# Reading the interface between a minibinder and a Digenea Aurora kinase

The surface covered by this 63-residue minibinder was a stretch of β-sheet on an Aurora kinase from Digenea, together with the loops and helices around it. The binder laid its third strand along the edge of that sheet and reached over the neighbouring surface with its loops.

Target sequence: MNQVQREIEIQSHLKHPNIVRMYSYFYDTKRIYLVLEYVPRGELSKDITRFGRFGDNRAATYVYQLSKALSYCHQNDVIHRDIKPENILLGTRGEVKIADFGSAVHLPASRRMTTFGTLNYLAPEMFHLECVHDHRVDIWSLGILTFEMLTGYLPFDGKNYQEISEKIQTADVLYPDVLDLGAIKLITNMLKKLSSQRVSLSEIDNYDWIKMHAEFSISQCTAALQDWENASNQNSTCPSSSSYDCSSTFVNTFLND

Starting binder: MRRTAEDIPASAARGEILGDDDDPEILSVEPDPDNPDDEDRVVVHVRNPRGREKFVVVLRLPR

Co-folded model of the target and the binder:
């Protein structure tokens, strides 16, 4: 009851171009029905699998859009807490939309610690039962997502809960050699172990990697979408990437919840 | 097992999905093509005065 009721209360009030709209809900004796925006191109996770990884232009564009959507959520005291490729949907104009507010909470009315969601995207503070967490958990998950979009694999991965948890709490990221230095700088500042040291969403626009590579207008995103789709027809590997055979890409997009 | 497409058209016919539109018509209810095995998620295609629209309807169990 509480989780579904909270999902409705939160998502029904969020109106943003990069957030899946909830239009209404209804119920019968057996079920509650949520009526949501249809986003035609499906989950980002499928495209990461399809392309292996993204170039800087596509990845920076999505990071920019997600940072604006998450900033809107945070300004409304909403923490999503489950940012991952499966919960990011692809629109027809080159845009992305955040979906699935089933893990979302309001602050300050909900500071409870809970263990849920996909382990690989969880911030270090989420592994402590007694730790209070805040909106900065979404900044961390965006950092994990940014790394995954650019490399095709997760920065903290392992065979089981214990191994993944230990890597996340150590927070040592190993970057592939071919990754853009500006991207590395931004990811490093999102993946700070101490949440107070993480870059704010409002500062992301100031990063050179975003300024240089992101598409900022819907018309530019729409034009870029064609180029992004044509890349799958040419090859699945980028000449600038040395990790073309990383099989962990497919495992990393299917989480063990 | 009552999570079939048939359950969705009955609810939609009562106008609960489309809000204040006049005379909405349900054209189809299909599995989500991106999640075809997920019985709790369907795509509903409607016709209303503005034209044709699609929505996702997600089913939740009360808890």
């Amino acid at each position: 009851m509480n989780q579904v009721q909270r999902e409705i209360e939160i998502q029904s009030h969020l109106k943003h171009p990069n957030i899946v709209r909830m239009y209404s809900y209804f119920y019968d004796t057996k079920r509650i029905y949520l009526v949501l925006e249809y986003v035609p191109r499906g989950e980002l996770s499928k495209d990461i699998t399809r392309f292996g990884r993204f170039g800087d232009n596509r990845a920076a564009t999505y990071v920019y859009q997600l940072s604006k959507a998450l900033s809107y959520c945070h300004q409304n005291d909403v923490i999503h807490r489950d940012i991952k490729p499966e919960n990011i949907l692809l629109g027809t104009r080159g845009e992305v939309k955040i979906a699935d507010f089933g893990s979302a909470v309001h602050l300050p009315a909900s500071r409870r610690m809970t263990t849920f969601g996909t382990l690989n995207y969880l911030a270090p503070e989420m592994f402590h039962l007694e730790c209070v967490h805040d909106h900065r958990v979404d900044i961390w998950s965006l950092g994990i997502l940014t790394f995954e979009m650019l490399t095709g694999y997760l920065p903290f991965d392992g065979k089981n809960y214990q191994e993944i948890s230990e890597k996340i709490q150590t927070a040592d990221v190993l970057y592939p050699d071919v990754l853009d230095l500006g991207a590395i700088k931004l990811i490093t500042n999102m993946l700070k172990k101490l949440s107070s040291q993480r870059v704010s969403l409002s500062e992301i626009d100031n990063y050179d990697w975003i300024k240089m590579h992101a598409e900022f207008s819907i018309s530019q995103c729409t034009a870029a979408l064609q180029d992004w789709e044509n890349a799958s027809n040419q090859n699945s590997t980028c000449p600038s990437s040395s990790s073309y055979d990383c099989s962990s890409t497919f495992v990393n997009t299917f989480l063990n919840d | 097992m009552r999570r079939t497409a048939e359950d969705i058209p009955a609810s939609a016919a009562r106008g609960e999905i489309l809000g204040d539109d006049d005379d909405p018509e349900i054209l189809s209810v299909e599995p989500d093509p991106d999640n075809p095995d997920d019985e709790d998620r369907v795509v509903v295609h409607v016709r209303n005065p503005r034209g044709r629209e699609k929505f996702v309807v997600v089913l939740r169990l009360p808890r």

All structures here were computed, as was every call on whether a mutation strengthened, weakened or preserved binding; nothing was measured. Each design was built on and compared with the best one so far, which I call the working design.

## Along the third strand

Against the starting binder, the L59V design lost on predicted affinity. The binder's Leu59 had rested against target Arg31 and Tyr33. Valine is a carbon shorter and may have covered that patch less well, but the variant could not be placed reliably on the target, so this remained a guess.

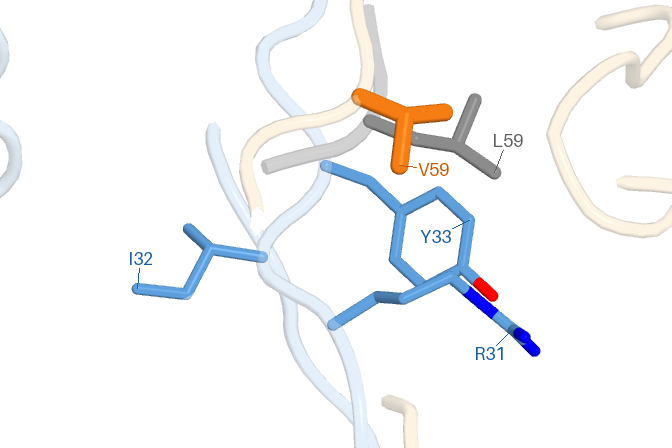
L59V beside target Arg31, Ile32 and Tyr33, with the old side chain in gray, the new one in orange and the target's residues in blue. The close-ups each come from a single predicted structure, whose polar contacts are dashed; the discussion ignores those that don't recur across predictions.

Grafting P62F onto the working design left its modelled grip about the same. At the end of the strand, proline had touched target Lys30. Phenylalanine added a backbone hydrogen bond to that residue and spread onto target Met1, Tyr27, Thr29, Arg31 and Ile32, while binder Arg60 lost contact with target Leu34. The broader footprint brought no clear benefit, so proline stayed.

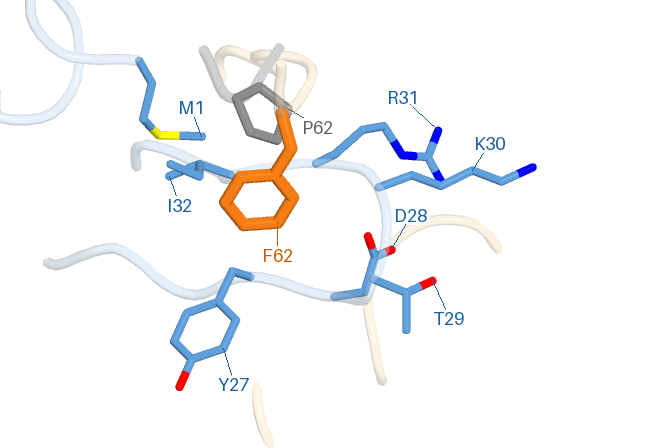
P62F among target Met1 and the stretch from Tyr27 to Ile32.

K54M seemed not to matter for predicted binding. Both side chains leaned on target Tyr38 from the other end of the strand, which suggested that a long, flexible chain served there with or without a charge.

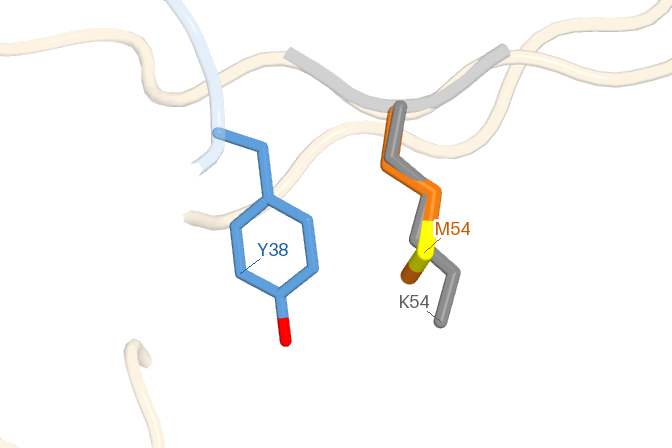
K54M next to target Tyr38.

## The binder's N-terminal loop

R3K appeared to leave the binder about as potent as the working design in the predictions. Binder Arg3 had sat near target Arg31, one positive charge beside another. Lysine made no lasting contact with the target, and binder Asp40 gained a salt bridge to that same arginine, yet together these shifts made little difference.

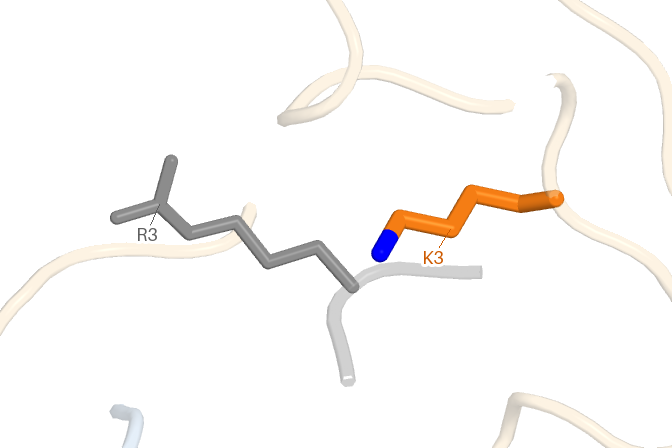
R3K, with the old binder laid onto the new pose and no target residue near enough to draw.

When R3I was introduced, the computed verdict was a large improvement, and this became the working design. Isoleucine settled against the ring of target Tyr33. Since lysine had also escaped the charge repulsion without benefit, the new hydrophobic contact was the likelier explanation.

Other contacts rearranged too. Binder Pro9 met target Phe26, and binder Val56 met target Leu36. Binder Glu16 moved from target Ser24 and Phe26 to Tyr23, while binder Ile17 left target Val35.

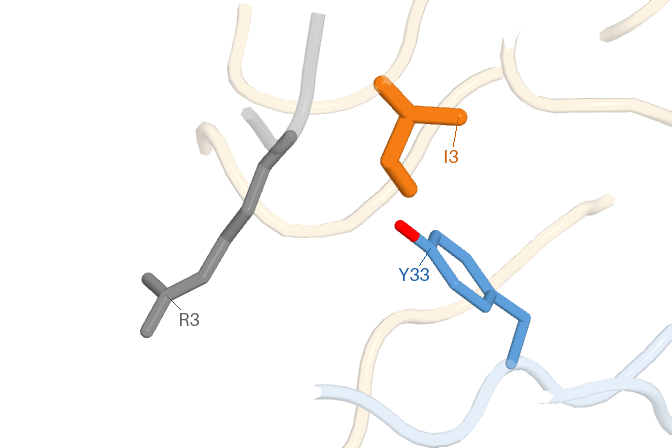
R3I beside target Tyr33, with the old binder laid onto the new pose.

Against the working design, R2E+I3Y lost heavily on predicted affinity. Binder Arg2 had made a backbone hydrogen bond to target Arg31, whereas glutamate found no stable partner. Tyrosine gave up the isoleucine's contact with target Tyr33 and only grazed Arg31. Its ring may have been too bulky for the spot, but the damage could not be assigned to either mutation alone.

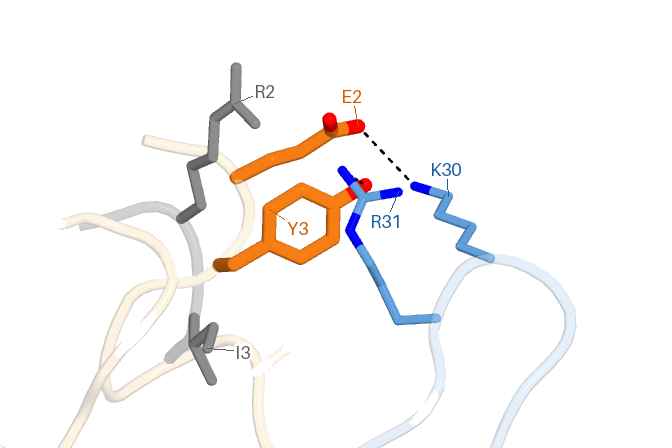
R2E+I3Y near target Lys30 and Arg31, with the old binder laid onto the new pose.

## The edge and face of the target's sheet

Adding L59I to the working design left its predicted hold on the target essentially unchanged. Isoleucine covered target Arg31 and Tyr33 as leucine had. Because isoleucine and valine both branch at the β-carbon, the earlier loss with valine probably reflected size more than branching, although the two were tried in different backgrounds.

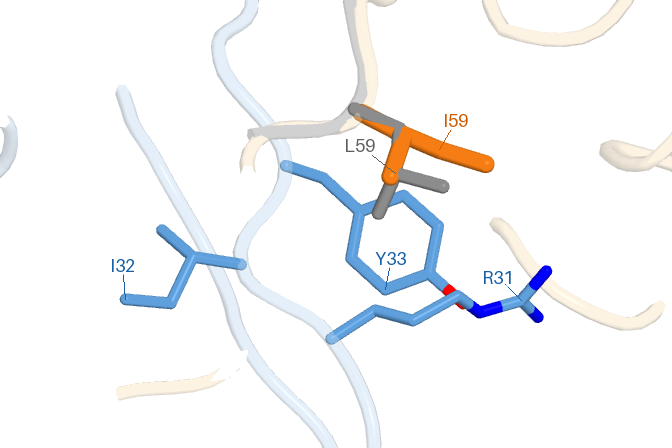
L59I against target Arg31, Ile32 and Tyr33.

V57K+R60V seemed to have little net effect on computed binding. Binder Val57 had touched target Phe26 and Tyr33, but lysine instead paired its backbone with target Leu36 and lay against Tyr38. Binder Arg60 had formed a salt bridge with target Glu7, contacted Val4 and Leu34, and paired with the backbone of Ile32; its valine replacement sat on target Arg31 and Tyr33.

Each mutated position had taken over the role of the one before it, suggesting that the strand had slipped by one residue. Neither mutation was kept.

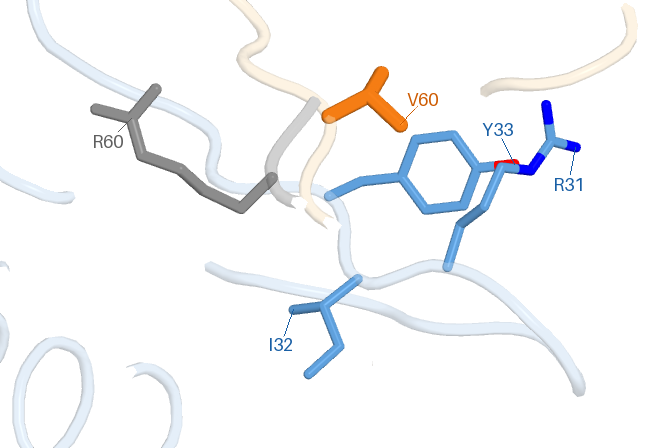
R60V with target Arg31, Ile32 and Tyr33.

E16F+K54Y was predicted to make the binder less potent. In the binder's loop, position 16 traded target Tyr23 for Phe26, while on the strand, position 54 left target Tyr38 for Tyr23 and Val35. The whole binder shifted, separating its Ile3 from target Tyr33 and its Pro9 from target Phe26. Accommodating the new rings may have cost more than they offered, though their individual effects were not separated.

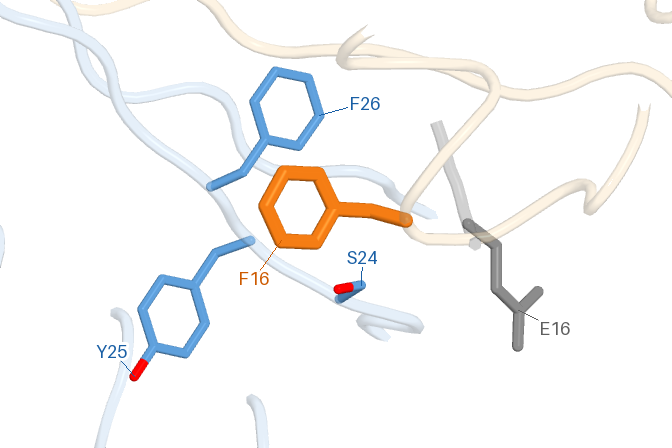
E16F near target Ser24, Tyr25 and Phe26, with the old binder laid onto the new pose.

## Around target Leu36, Tyr38 and Lys46

With D34E, the computed verdict was no real change. Asp34, in a binder loop, had made a salt bridge to target Lys46 and a hydrogen bond to the backbone of target Glu43, while sitting near that residue's negative charge. The longer glutamate lay against target Arg41 and Gly42 and kept a backbone hydrogen bond to Lys46. Losing both an attraction and a repulsion may have evened out.

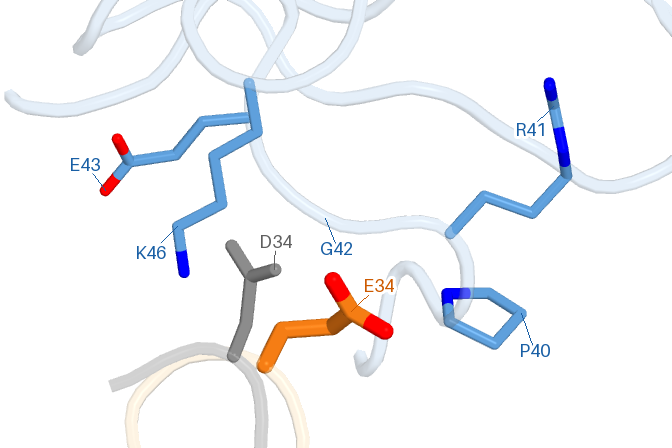
D34E beside target Pro40, Arg41, Gly42, Glu43 and Lys46.

The V56I design tied with the working design on predicted affinity. Both strand residues paired with the backbone of target Leu36 and nestled against Leu36 and Tyr38, so the extra carbon found no new partner.

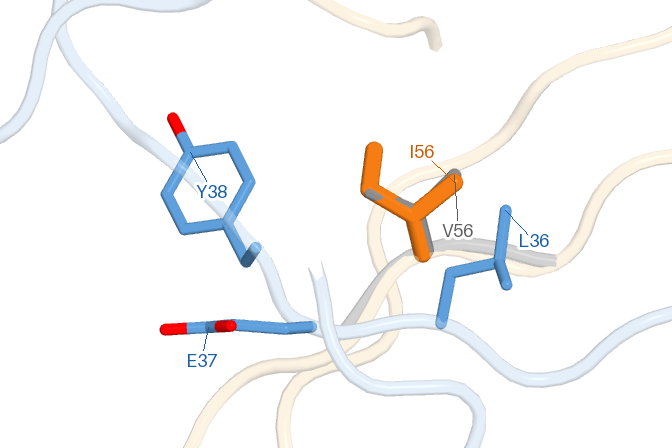
V56I alongside target Leu36, Glu37 and Tyr38.

Putting N35Y into the working design did little to its modelled grip. The loop asparagine had only brushed target Glu43 and Lys46, whereas tyrosine lay against Glu43 and hydrogen-bonded to it. Next door, binder Asp34 lost its own hydrogen bond to that glutamate, so one interaction may simply have replaced another.

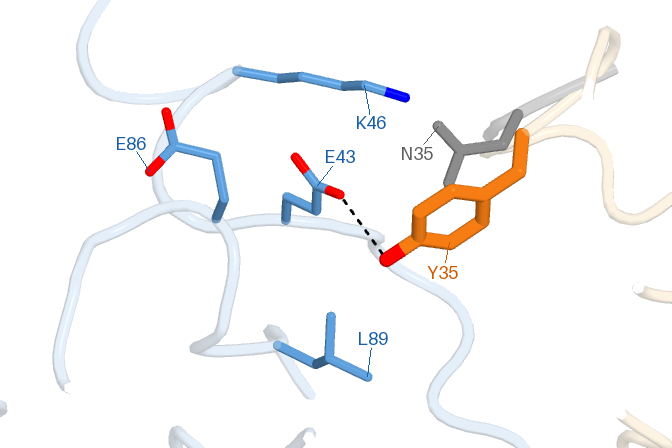
N35Y with target Glu43, Lys46, Glu86 and Leu89.

V57T seemed to help predicted binding and was carried forward with R3I. Where valine had faced target Phe26 and Tyr33, threonine lay against target Leu36 and paired with its backbone. Binder Phe55 moved to target Tyr38, and binder Val56 to target Tyr23 and Val35.

This again looked like a one-residue slip. Side chains alternate sides along a strand, so such a slip sends each to the opposite face. Threonine and lysine may both have encouraged it by being too polar for the aromatic patch, though the contacts did not establish why only this design gained. Binder Leu59 now paired with target Leu34, binder Arg60 faced target Arg31 and Tyr33, and binder Leu61 sat by target Val4.

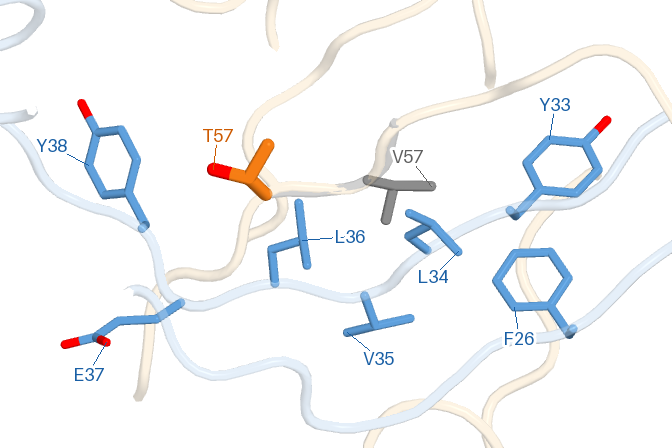
V57T with target Phe26 and the stretch from Tyr33 to Tyr38.

## Around target Arg31, Leu34 and Val35

R60K was expected to leave the binder less potent than the new working design. Both residues lay against target Arg31 and Tyr33 and brought a positive charge close to that arginine, while binder Asn35 gained a hydrogen bond to target Lys46. These contacts did not explain the loss. Arginine's flat guanidinium group may stack better on such neighbours than lysine's amine does.

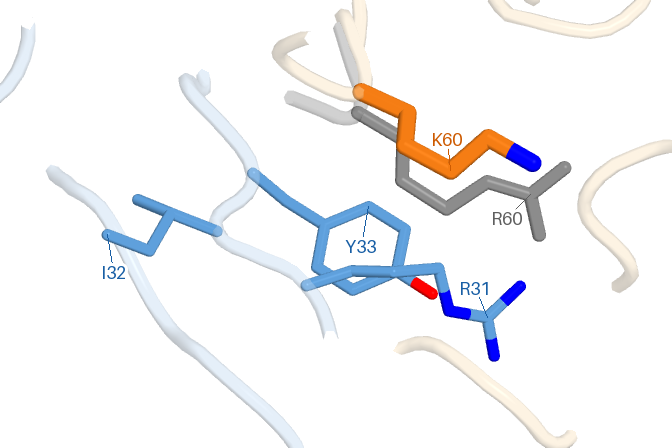
R60K against target Arg31, Ile32 and Tyr33.

Once A13L+L61K was introduced, the computed verdict was improvement, and both mutations joined the working design. In the binder's loop, Ala13 had lacked a consistent contact, but leucine reached target Val35. On the strand, Lys61 preserved the old leucine's contacts with target Val4 and Leu34 and its backbone bond to Ile32, and added a salt bridge to target Glu7. Binder Glu16 also came against target Arg21 and Tyr23.

Lysine thus restored the kind of charge pair that binder Arg60 had supplied before the slip. The gain could have come from that, from the new hydrophobic contact, or from both.

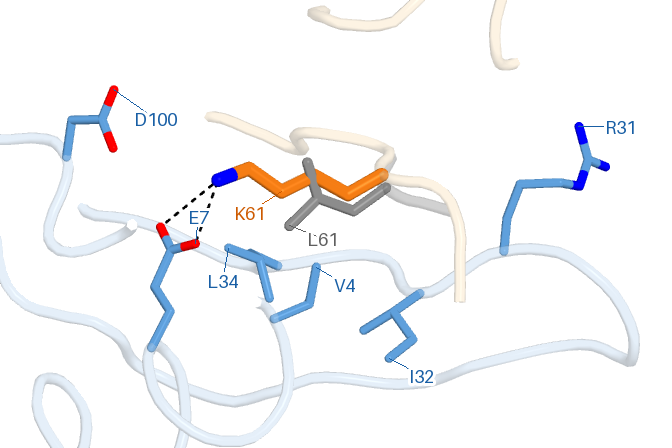
L61K among target Val4, Glu7, Arg31, Ile32, Leu34 and Asp100.

Tried against this working design, L59I tied on predicted affinity. Binder Leu59 now lay against target Leu34 and Leu36. Isoleucine kept the backbone bond to the former but nestled only against the latter, and binder Thr57 lost its close fit to target Leu36. The site apparently tolerated those differences, and leucine was retained.

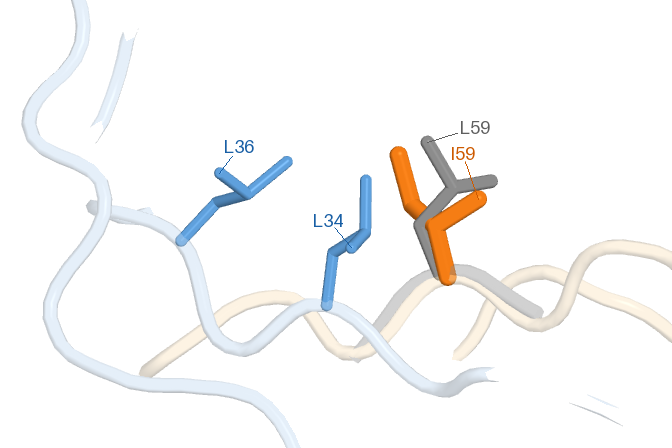
L59I beside target Leu34 and Leu36.

Grafting I8L+L59Y onto the working design loosened its predicted grip. In the binder's loop, position 8 touched target Phe26 with either side chain. Tyr59 kept the backbone bond to target Leu34 but no longer fitted against Leu34 or Leu36, and binder Thr57 again lost its snug contact with target Leu36. A large, polar-tipped ring on an aliphatic patch was the more obvious suspect, although I8L was never tested alone.

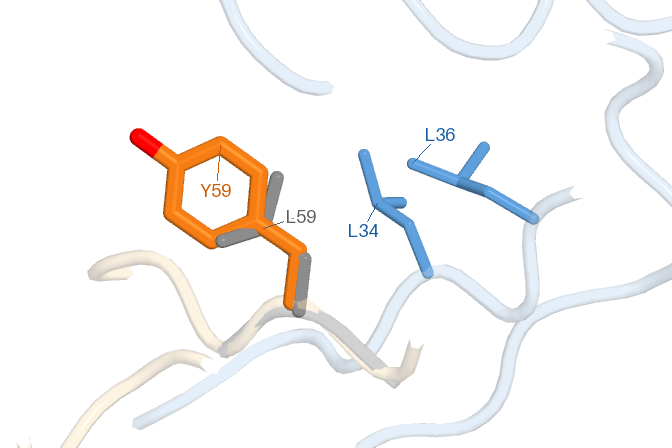
L59Y beside target Leu34 and Leu36.

## The interface as a whole

The best design overall carried R3I+A13L+V57T+L61K. It was predicted to bind far better than the starting binder, and its interface was modelled with confidence.

Its sequence: MRITAEDIPASALRGEILGDDDDPEILSVEPDPDNPDDEDRVVVHVRNPRGREKFVTVLRKPR

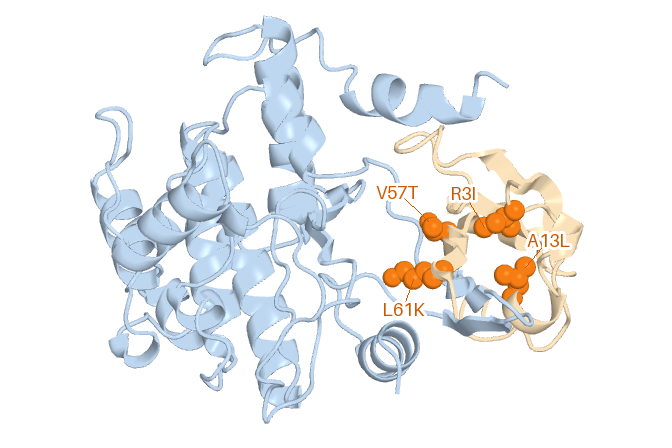
The whole final complex, with the target in pale blue, the binder in pale orange and the side chains that differ from the start as orange spheres.

The predictions favored a binder strand paired with the target's backbone at Leu36, Leu34, Ile32 and Lys30, here through binder Thr57, Leu59, Lys61 and, just past the strand, Arg63. Threonine was preferred to valine at 57, and leucine or isoleucine suited 59. Arginine did better than lysine at 60, while a long, positive side chain at 61 could reach target Glu7. Hydrophobic residues at binder positions 55, 56 and 58 covered target Tyr38, Tyr23, Val35, Phe26 and Tyr33.

From the loops, the predictions favored aliphatic side chains on the face of the sheet, above all binder Ile3 on target Tyr33, and possibly binder Leu13 on target Val35. Binder Glu16 and Asp34 supplied salt bridges to target Arg21 and Lys46, though the latter pairing appeared dispensable.

They argued against a positive residue at binder position 3 and, in the original strand alignment, against shortening 59 to valine. Added aromatic rings also called for caution: they brought no predicted gain at 35 or 62, and every paired mutation that placed them at 3, 16, 54 or 59 fared worse.